A nanobody against bacterial serine acetyltransferase

Our target is a bacterial serine acetyltransferase, with this sequence: MKLIDTINAYQAKDPSATSKLEVLLYPGLWATGYYRIAHFLYQNKLHFIARLISIWARFVTGIEIHPGAIIGERFVIDHGMGIVIGGTSIIGDDVLMYHNVTLGATKMNNDQRHPTIQSKVTIGAGALILGDIIVEEGATIAAGAIVLANVPQNKTVFGLYK

Our starting binder is a nanobody of 122 residues: QVQLQESGGGSVQAGGSLKLSCAASGRTSSAHVFGWFRQAPGQDREFVATIHLNGSTYYADSVKGRFTISRDNAKNTGYLQMNSLKPEDTAVYYCAALARAGGSLSDFLLYWGQGTQVTVSS

The two are predicted to dock like this:
Amino acid sequence: MKLIDTINAYQAKDPSATSKLEVLLYPGLWATGYYRIAHFLYQNKLHFIARLISIWARFVTGIEIHPGAIIGERFVIDHGMGIVIGGTSIIGDDVLMYHNVTLGATKMNNDQRHPTIQSKVTIGAGALILGDIIVEEGATIAAGAIVLANVPQNKTVFGLYK
Amino acid sequence: QVQLQESGGGSVQAGGSLKLSCAASGRTSSAHVFGWFRQAPGQDREFVATIHLNGSTYYADSVKGRFTISRDNAKNTGYLQMNSLKPEDTAVYYCAALARAGGSLSDFLLYWGQGTQVTVSS
Repeated sequence: MKLIDTINAYQAKDPSATSKLEVLLYPGLWATGYYRIAHFLYQNKLHFIARLISIWARFVTGIEIHPGAIIGERFVIDHGMGIVIGGTSIIGDDVLMYHNVTLGATKMNNDQRHPTIQSKVTIGAGALILGDIIVEEGATIAAGAIVLANVPQNKTVFGLYK
Repeated sequence: QVQLQESGGGSVQAGGSLKLSCAASGRTSSAHVFGWFRQAPGQDREFVATIHLNGSTYYADSVKGRFTISRDNAKNTGYLQMNSLKPEDTAVYYCAALARAGGSLSDFLLYWGQGTQVTVSS
């Protein structure tokens, strides 16, 4: 079951989580639950209601996920407050994201304008990953990094990366 | 559209102080993130500091303890207090803001200011 897989992923990332019931209190789990509902509605052209659910989720969790984003399995959000995920973002499986992270854009256009985050990427607190760029599998984005260019597989980046 | 106006640059002797300002205009919502970057002659633009709407700050190692980023959300303005300035801090300083392009449901976009010169003499 996908919920249980996600709970197990949270426990794997946080050894201090003493039970699966404790993980049910995590804001990231609730935010992604709301996102799954909003994304389904968005795919069925119910954009207004999908956005309403996403706004409500932001209100209760502090986490903003646009319903158009495509998010894979076992997405773990640590802390979570201040996260913004733009509507053309693509997030692979087993991604770990900390609070204050923004997946945003650098210009206005009608196509892909947000980042693609491949599987097993870790994104540190306060990082800004902006534009139609690819952060490849296993990369690590340091806390506070500003990422404006593609990041190679398994690379760790700091500061302004362009 | 969001427009950024920098001010506060100039020349100062080593050990001196300057305060940069960056006013965002256009839409009524506060910028999600204000940032300061700098570009010395012949160098790439480098990260200096960012401040998020919730007050969280991040600094480059080269400026920690000397520079303080702040913001006034009512004025939609970011600030960079630069103390203990060194000749190595000489650069054009650019404000950046991550802000909504239109109404409250629009995307966040990265906007850049025109830059302001900071010159630190030995």

The site combines several kinds of surface. The target's strands offer Thr102, Leu128 and Leu130, its helices offer Arg51 and Ile55, and its loops supply small residues such as Ala125, Gly126 and Gly144 alongside polar Asn100, Arg113 and His114. The nanobody meets them with all three CDR loops and some framework.

Every structure and binding effect here is inferred by computation, and none is measured. Numbering runs sequentially along each chain, without an antibody scheme. Each design mutates the best binder so far, which we call the template.

We begin in CDR3. Applied to the template, Leu109Trp is predicted to strongly disfavor binding. The binder's leucine lies against the target's Ala105, Lys107 and Met108. With tryptophan, the complex cannot be modelled reliably, so we have no new contacts to interpret. The large, rigid ring may simply not fit along this loop.

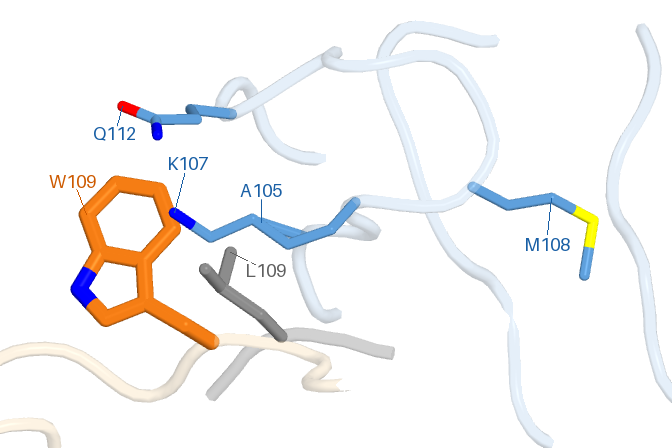
Leu109Trp near the target's Ala105, Lys107 and Met108, with the old side chain gray, the new one orange and target residues blue. Here and below, any dashes link polar atoms that lie close in one sampled model; some don't hold up in repeat predictions, and the text doesn't count them.

Against the template, Tyr58Thr is predicted to make a far poorer binder. This CDR2 tyrosine covers the target's Ala125, Gly126 and Gly144 and hydrogen-bonds to its Asn100. The threonine design has no trustworthy placement on the target. Glycines leave backbone exposed for a ring to lie on, and threonine is probably too short to do that job.

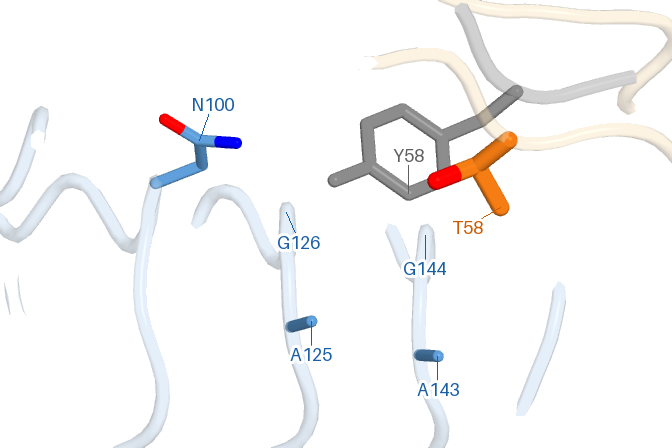
Tyr58Thr with the target's Asn100, Ala125, Gly126, Ala143 and Gly144.

Nearby in CDR2, Ser56Glu is an affinity-enhancing change in the modelled complex. Serine hydrogen-bonds to the target's Asn100, while the longer glutamate keeps that partner and also reaches His99. Its neighbors adjust too. The binder's His52 and Tyr58 now hydrogen-bond to the backbone of target Gly126, and Tyr58 lets go of Asn100 and touches Ala143. Both the added reach and this rearrangement may contribute. Glu56 joins the template.

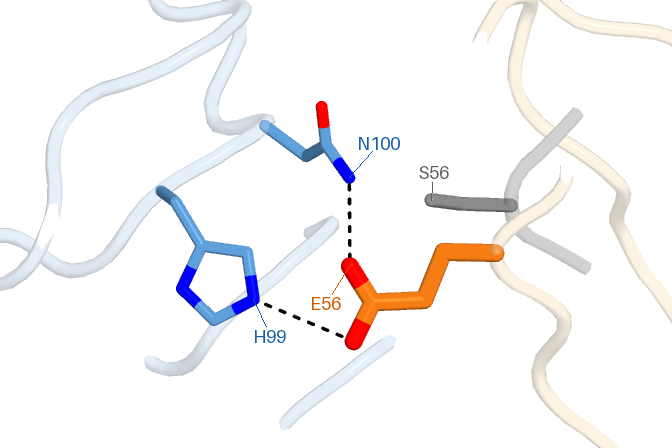
Ser56Glu with the target's His99 and Asn100.

The Tyr58Phe variant is expected to leave the nanobody better able to bind. Removing the hydroxyl gives up the hydrogen bond to the target's Gly126, yet the ring still covers Ala125, Gly126, Ala143 and Gly144. Farther away, the binder's Leu105 loses contact with target Arg51. The contacts alone do not explain the gain, although a hydroxyl can cost more to strip of water than its bond repays. We carry Phe58 forward.

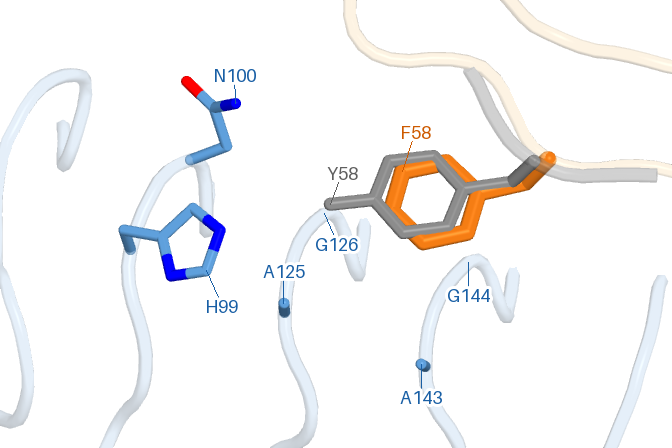
Tyr58Phe with the target's Asn100, Ala125, Gly126, Ala143 and Gly144.

Think of Leu105Pro, in CDR3, as a major downgrade to predicted binding. Leucine rests on Ile55 in a target helix, whereas proline makes no lasting contact. The binder's framework Phe47 also parts from target Leu160. Proline shortens the hydrophobic reach and constrains the backbone, and either could unsettle the loop. The template keeps its leucine.

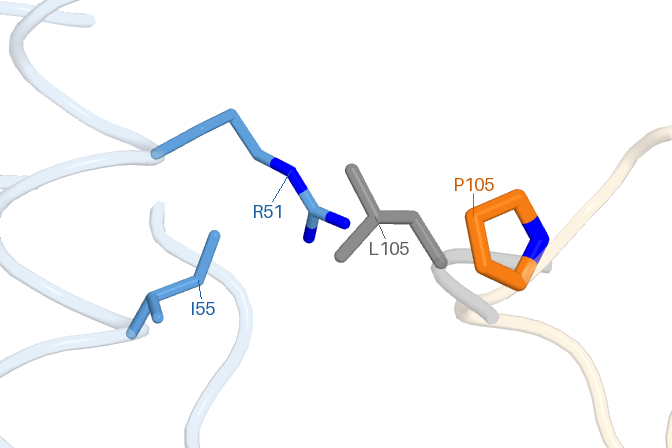
Leu105Pro with the target's Arg51 and Ile55.

In our computational screen, Asp107Tyr is predicted to weaken binding severely. This CDR3 aspartate forms a salt bridge with the target's Arg113 and a hydrogen bond with its His114. Tyrosine removes the charge and adds bulk, and the modelled complex becomes too uncertain to read. Losing the charge pair is a plausible cause, but we cannot separate it from crowding.

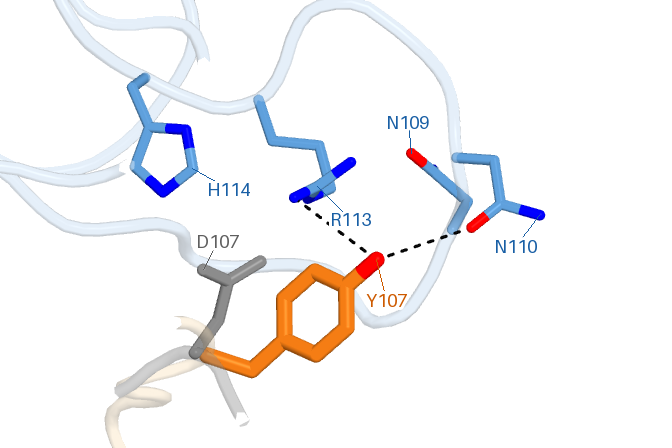
Asp107Tyr with the target's Asn109, Asn110, Arg113 and His114.

One residue along, Phe108Trp disfavors binding in the model. Both rings touch the target's Val84, and both residues make a backbone hydrogen bond with its Ala105. The binder's His32 gains contacts with target Gly82 and Val84, and its Leu110 gains a backbone bond to Ala105, but its Leu98 slips off target Leu128. Perhaps the bigger ring shifts its neighbors at a net cost. Phenylalanine stays.

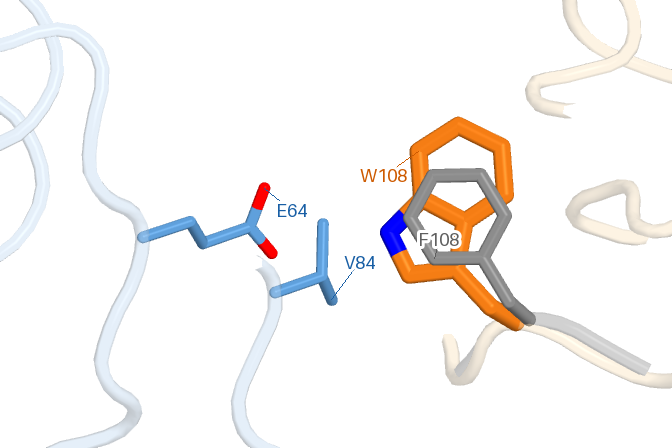
Phe108Trp with the target's Glu64 and Val84.

Against the template, Leu110Val is predicted to give a much poorer binder. Leucine at this CDR3 position meets the target's Leu130. Valine keeps that contact, touches Thr106 and adds a backbone hydrogen bond to Ala105, while the binder's Leu98 again loses target Leu128. The shorter, branched side chain may distort the hydrophobic fit, though the contacts hardly explain so large a drop. Notice that new contacts need not mean a better design.

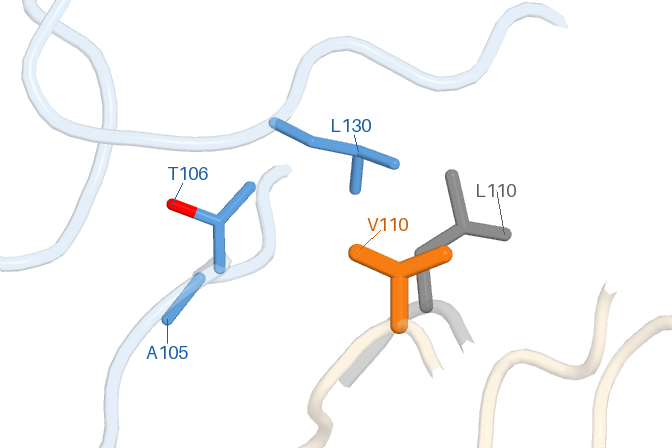
Leu110Val with the target's Ala105, Thr106 and Leu130.

Back in CDR2, His52Gln sharply reduces the modelled affinity. Histidine sits against the target's Asn100 and Gly126 and hydrogen-bonds to the Gly126 backbone. Glutamine retains only Asn100. Hydrogen bonds from binder Asn54 to target Asn100, and from binder His32 to target Thr102, also disappear, although binder Leu105 regains its backbone bond to target Arg51. The rigid ring seems to organize this region in a way that a flexible amide cannot.

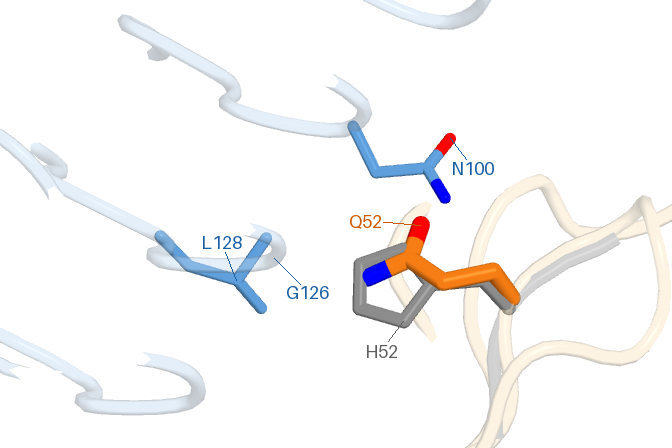
His52Gln with the target's Asn100, Gly126 and Leu128.

The His32Lys variant, in CDR1, is expected to leave the nanobody better able to bind. In the template, histidine hydrogen-bonds to the target's Thr102. Lysine instead bonds to the backbone of Gly82 and lies along Val84, and the binder's Asp107 settles against target Ala105. Lysine plausibly suits this spot because its carbon chain can rest on valine while its amine reaches a backbone carbonyl. Lys32 enters the template.

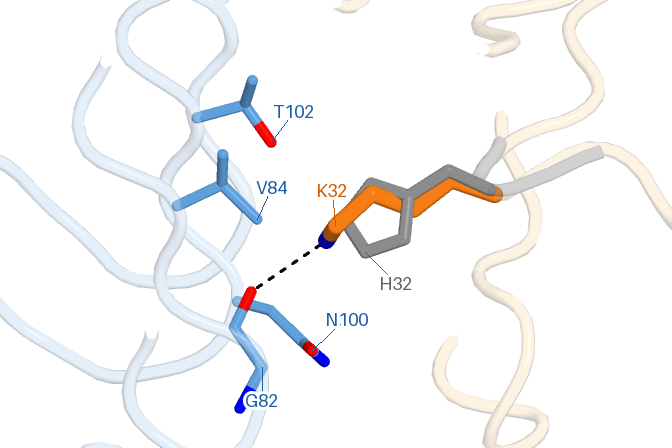
His32Lys with the target's Gly82, Val84, Asn100 and Thr102.

At the same position, think of Lys32Tyr as a downgrade to predicted binding. Tyrosine, like lysine, hydrogen-bonds to the target's Gly82 backbone and touches Val84, but the binder's Asp107 loses its contact with target Ala105. With the same direct partners, the reason is unclear. Lysine's flexibility or charge may serve better here than either the histidine or the tyrosine ring, and we retain it.

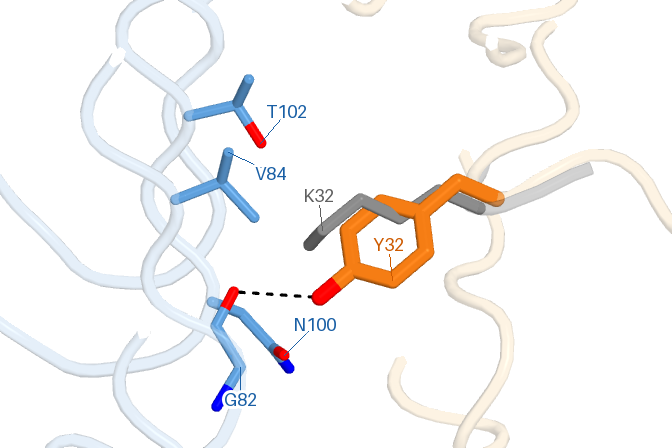
Lys32Tyr with the target's Gly82, Val84, Asn100 and Thr102.

In our screen, Ser104Asp is predicted to leave binding about the same. This CDR3 serine has no persistent partner on the target, and aspartate only grazes the target's Arg58. An opposite charge in the neighborhood apparently adds little without a well-formed pairing. The template keeps serine.

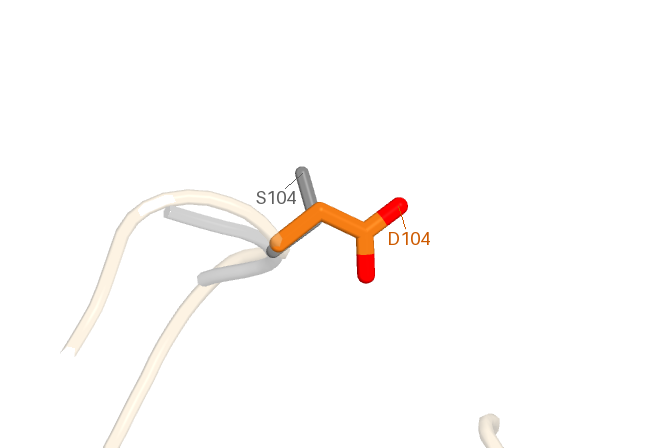
Ser104Asp, with no target residue near enough to be drawn.

Applied to the template, Asp107Gln is predicted to disfavor binding heavily. Glutamine hydrogen-bonds to the target's Arg113 and His114, but it cannot reproduce aspartate's salt bridge and no longer rests on Ala105. The binder's Phe108 also loses its backbone bond to that alanine, while its Lys32 gains a bond to target Thr102. Taken with the tyrosine design, this suggests that the site needs a compact negative charge, and that polarity alone is not enough.

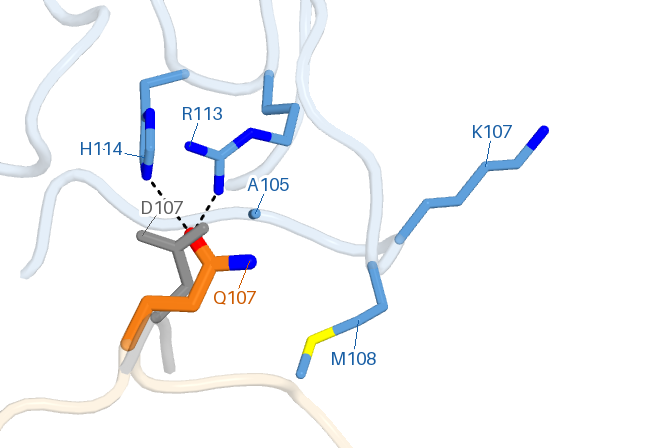
Asp107Gln with the target's Ala105, Arg113 and His114.

Against the template, Phe58Arg is expected to yield a far poorer binder. Of the target patch that phenylalanine covers, from Ala125 and Gly126 to Ala143 and Gly144, arginine touches only Gly144. The damage spreads, as the binder's Phe47, Asn54 and Glu56 lose contacts with the target's Gly159, Asn100 and His99, respectively. A long, charged side chain appears to be a poor cover for this uncharged surface.

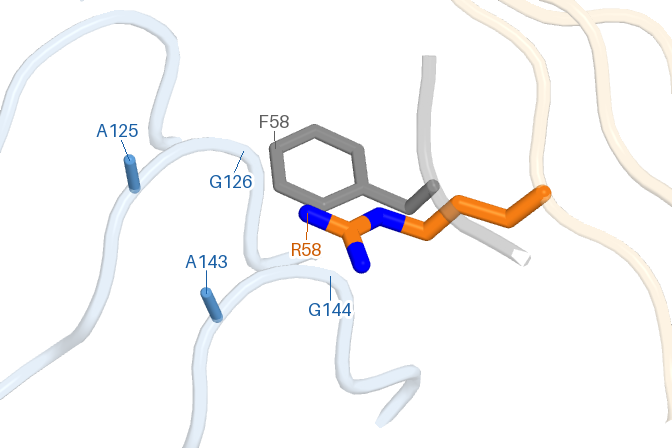
Phe58Arg with the target's Ala125, Gly126, Ala143 and Gly144.

In the modelled complex, Phe58Asn is a strongly affinity-reducing change. Asparagine likewise keeps only the target's Gly144. The binder's Asn54 loses its hydrogen bond to target Asn100, and its Asp107 sits less closely against target Ala105 and Arg113. Threonine, arginine and asparagine differ in size and charge, but all lack an aromatic ring, which is probably what this patch rewards. Phe58 remains.

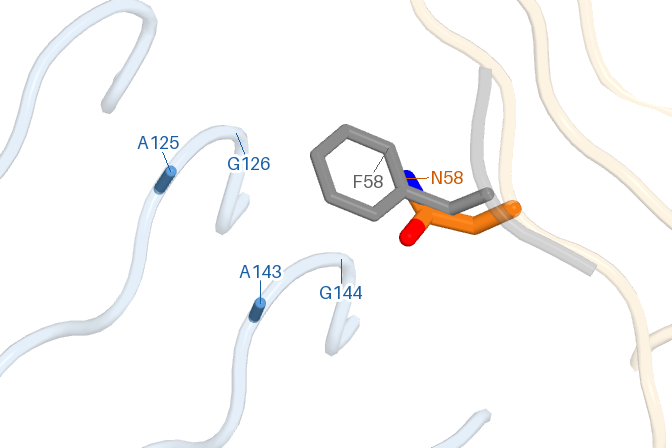
Phe58Asn with the target's Ala125, Gly126, Ala143 and Gly144.

The Leu98Tyr variant is predicted to leave the nanobody much less able to bind. This CDR3 leucine nestles among the target's Thr102, Leu128 and Leu130. Tyrosine adds a hydrogen bond to the backbone of target Ala105 but gives up Leu128. The binder's Phe47, Ala101 and Asp107 also part from the target's Ile146, Met108 and Ala105, respectively. The ring may be too large for the space, disturbing the interface around it.

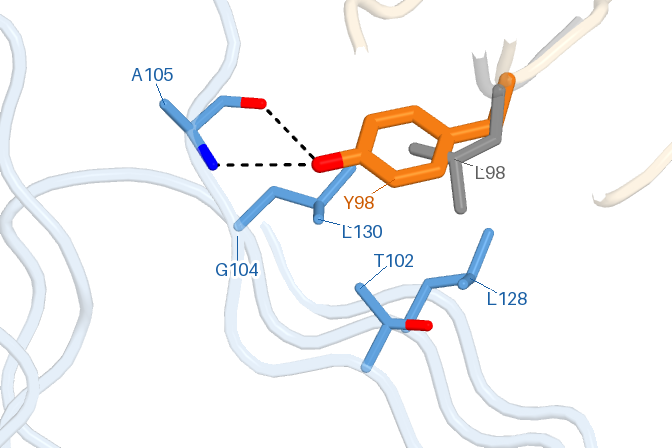
Leu98Tyr with the target's Thr102, Gly104, Ala105, Leu128 and Leu130.

Think of Leu98Thr as a downgrade to predicted binding, though a milder one than tyrosine. Threonine keeps the target's Leu128 but loses Thr102 and Leu130. New contacts from binder Lys32 to target Thr102, and from binder Leu110 to target Leu148, do not make up the difference. Leucine seems to have the size and shape to span these strand residues, as neither substitute does, so it stays.

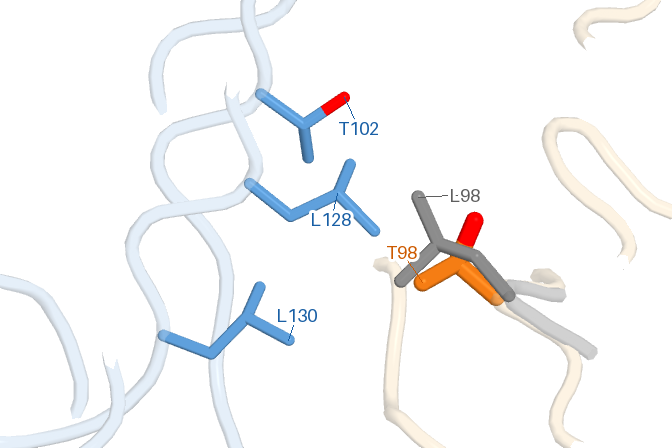
Leu98Thr with the target's Thr102, Leu128 and Leu130.

The best design overall is therefore His32Lys+Ser56Glu+Tyr58Phe. Its interface is modelled with confidence, and it is predicted to bind far better than the starting nanobody.

Here is its sequence: QVQLQESGGGSVQAGGSLKLSCAASGRTSSAKVFGWFRQAPGQDREFVATIHLNGETFYADSVKGRFTISRDNAKNTGYLQMNSLKPEDTAVYYCAALARAGGSLSDFLLYWGQGTQVTVSS

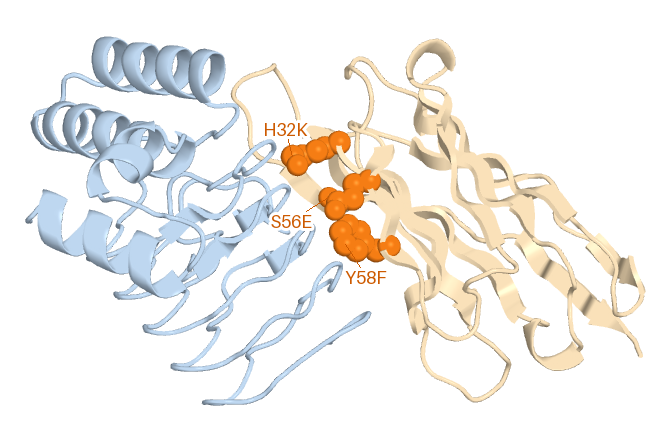
The whole final complex, with the target pale blue, the binder pale orange and the side chains that differ from the start as orange spheres.

So what does this target want? Around CDR2, the predictions favor an aromatic ring at binder position 58, preferably phenylalanine, over the target's alanines and glycines. Beside it they favor histidine at 52 and glutamate at 56, which reaches the target's His99 and Asn100. In CDR1 they favor lysine at 32, against the target's Gly82 and Val84.

In CDR3 they favor what is already there: aspartate at 107 facing the target's Arg113 and His114, phenylalanine at 108, and leucines at 98, 105, 109 and 110. The binder's framework Phe37 and Phe47, on the target's Ile146 and Leu160, and its Arg100, paired with target Glu64, also take part, though we have not varied them.

The predictions argue against removing the ring at binder position 58 or the charge at 107, enlarging 98, 108 or 109, shortening 98 or 110, and placing proline at 105. An acid at 104 offers no clear benefit. Above all, they favor keeping these close fits intact, because an extra hydrogen bond often fails to repay a disturbed one.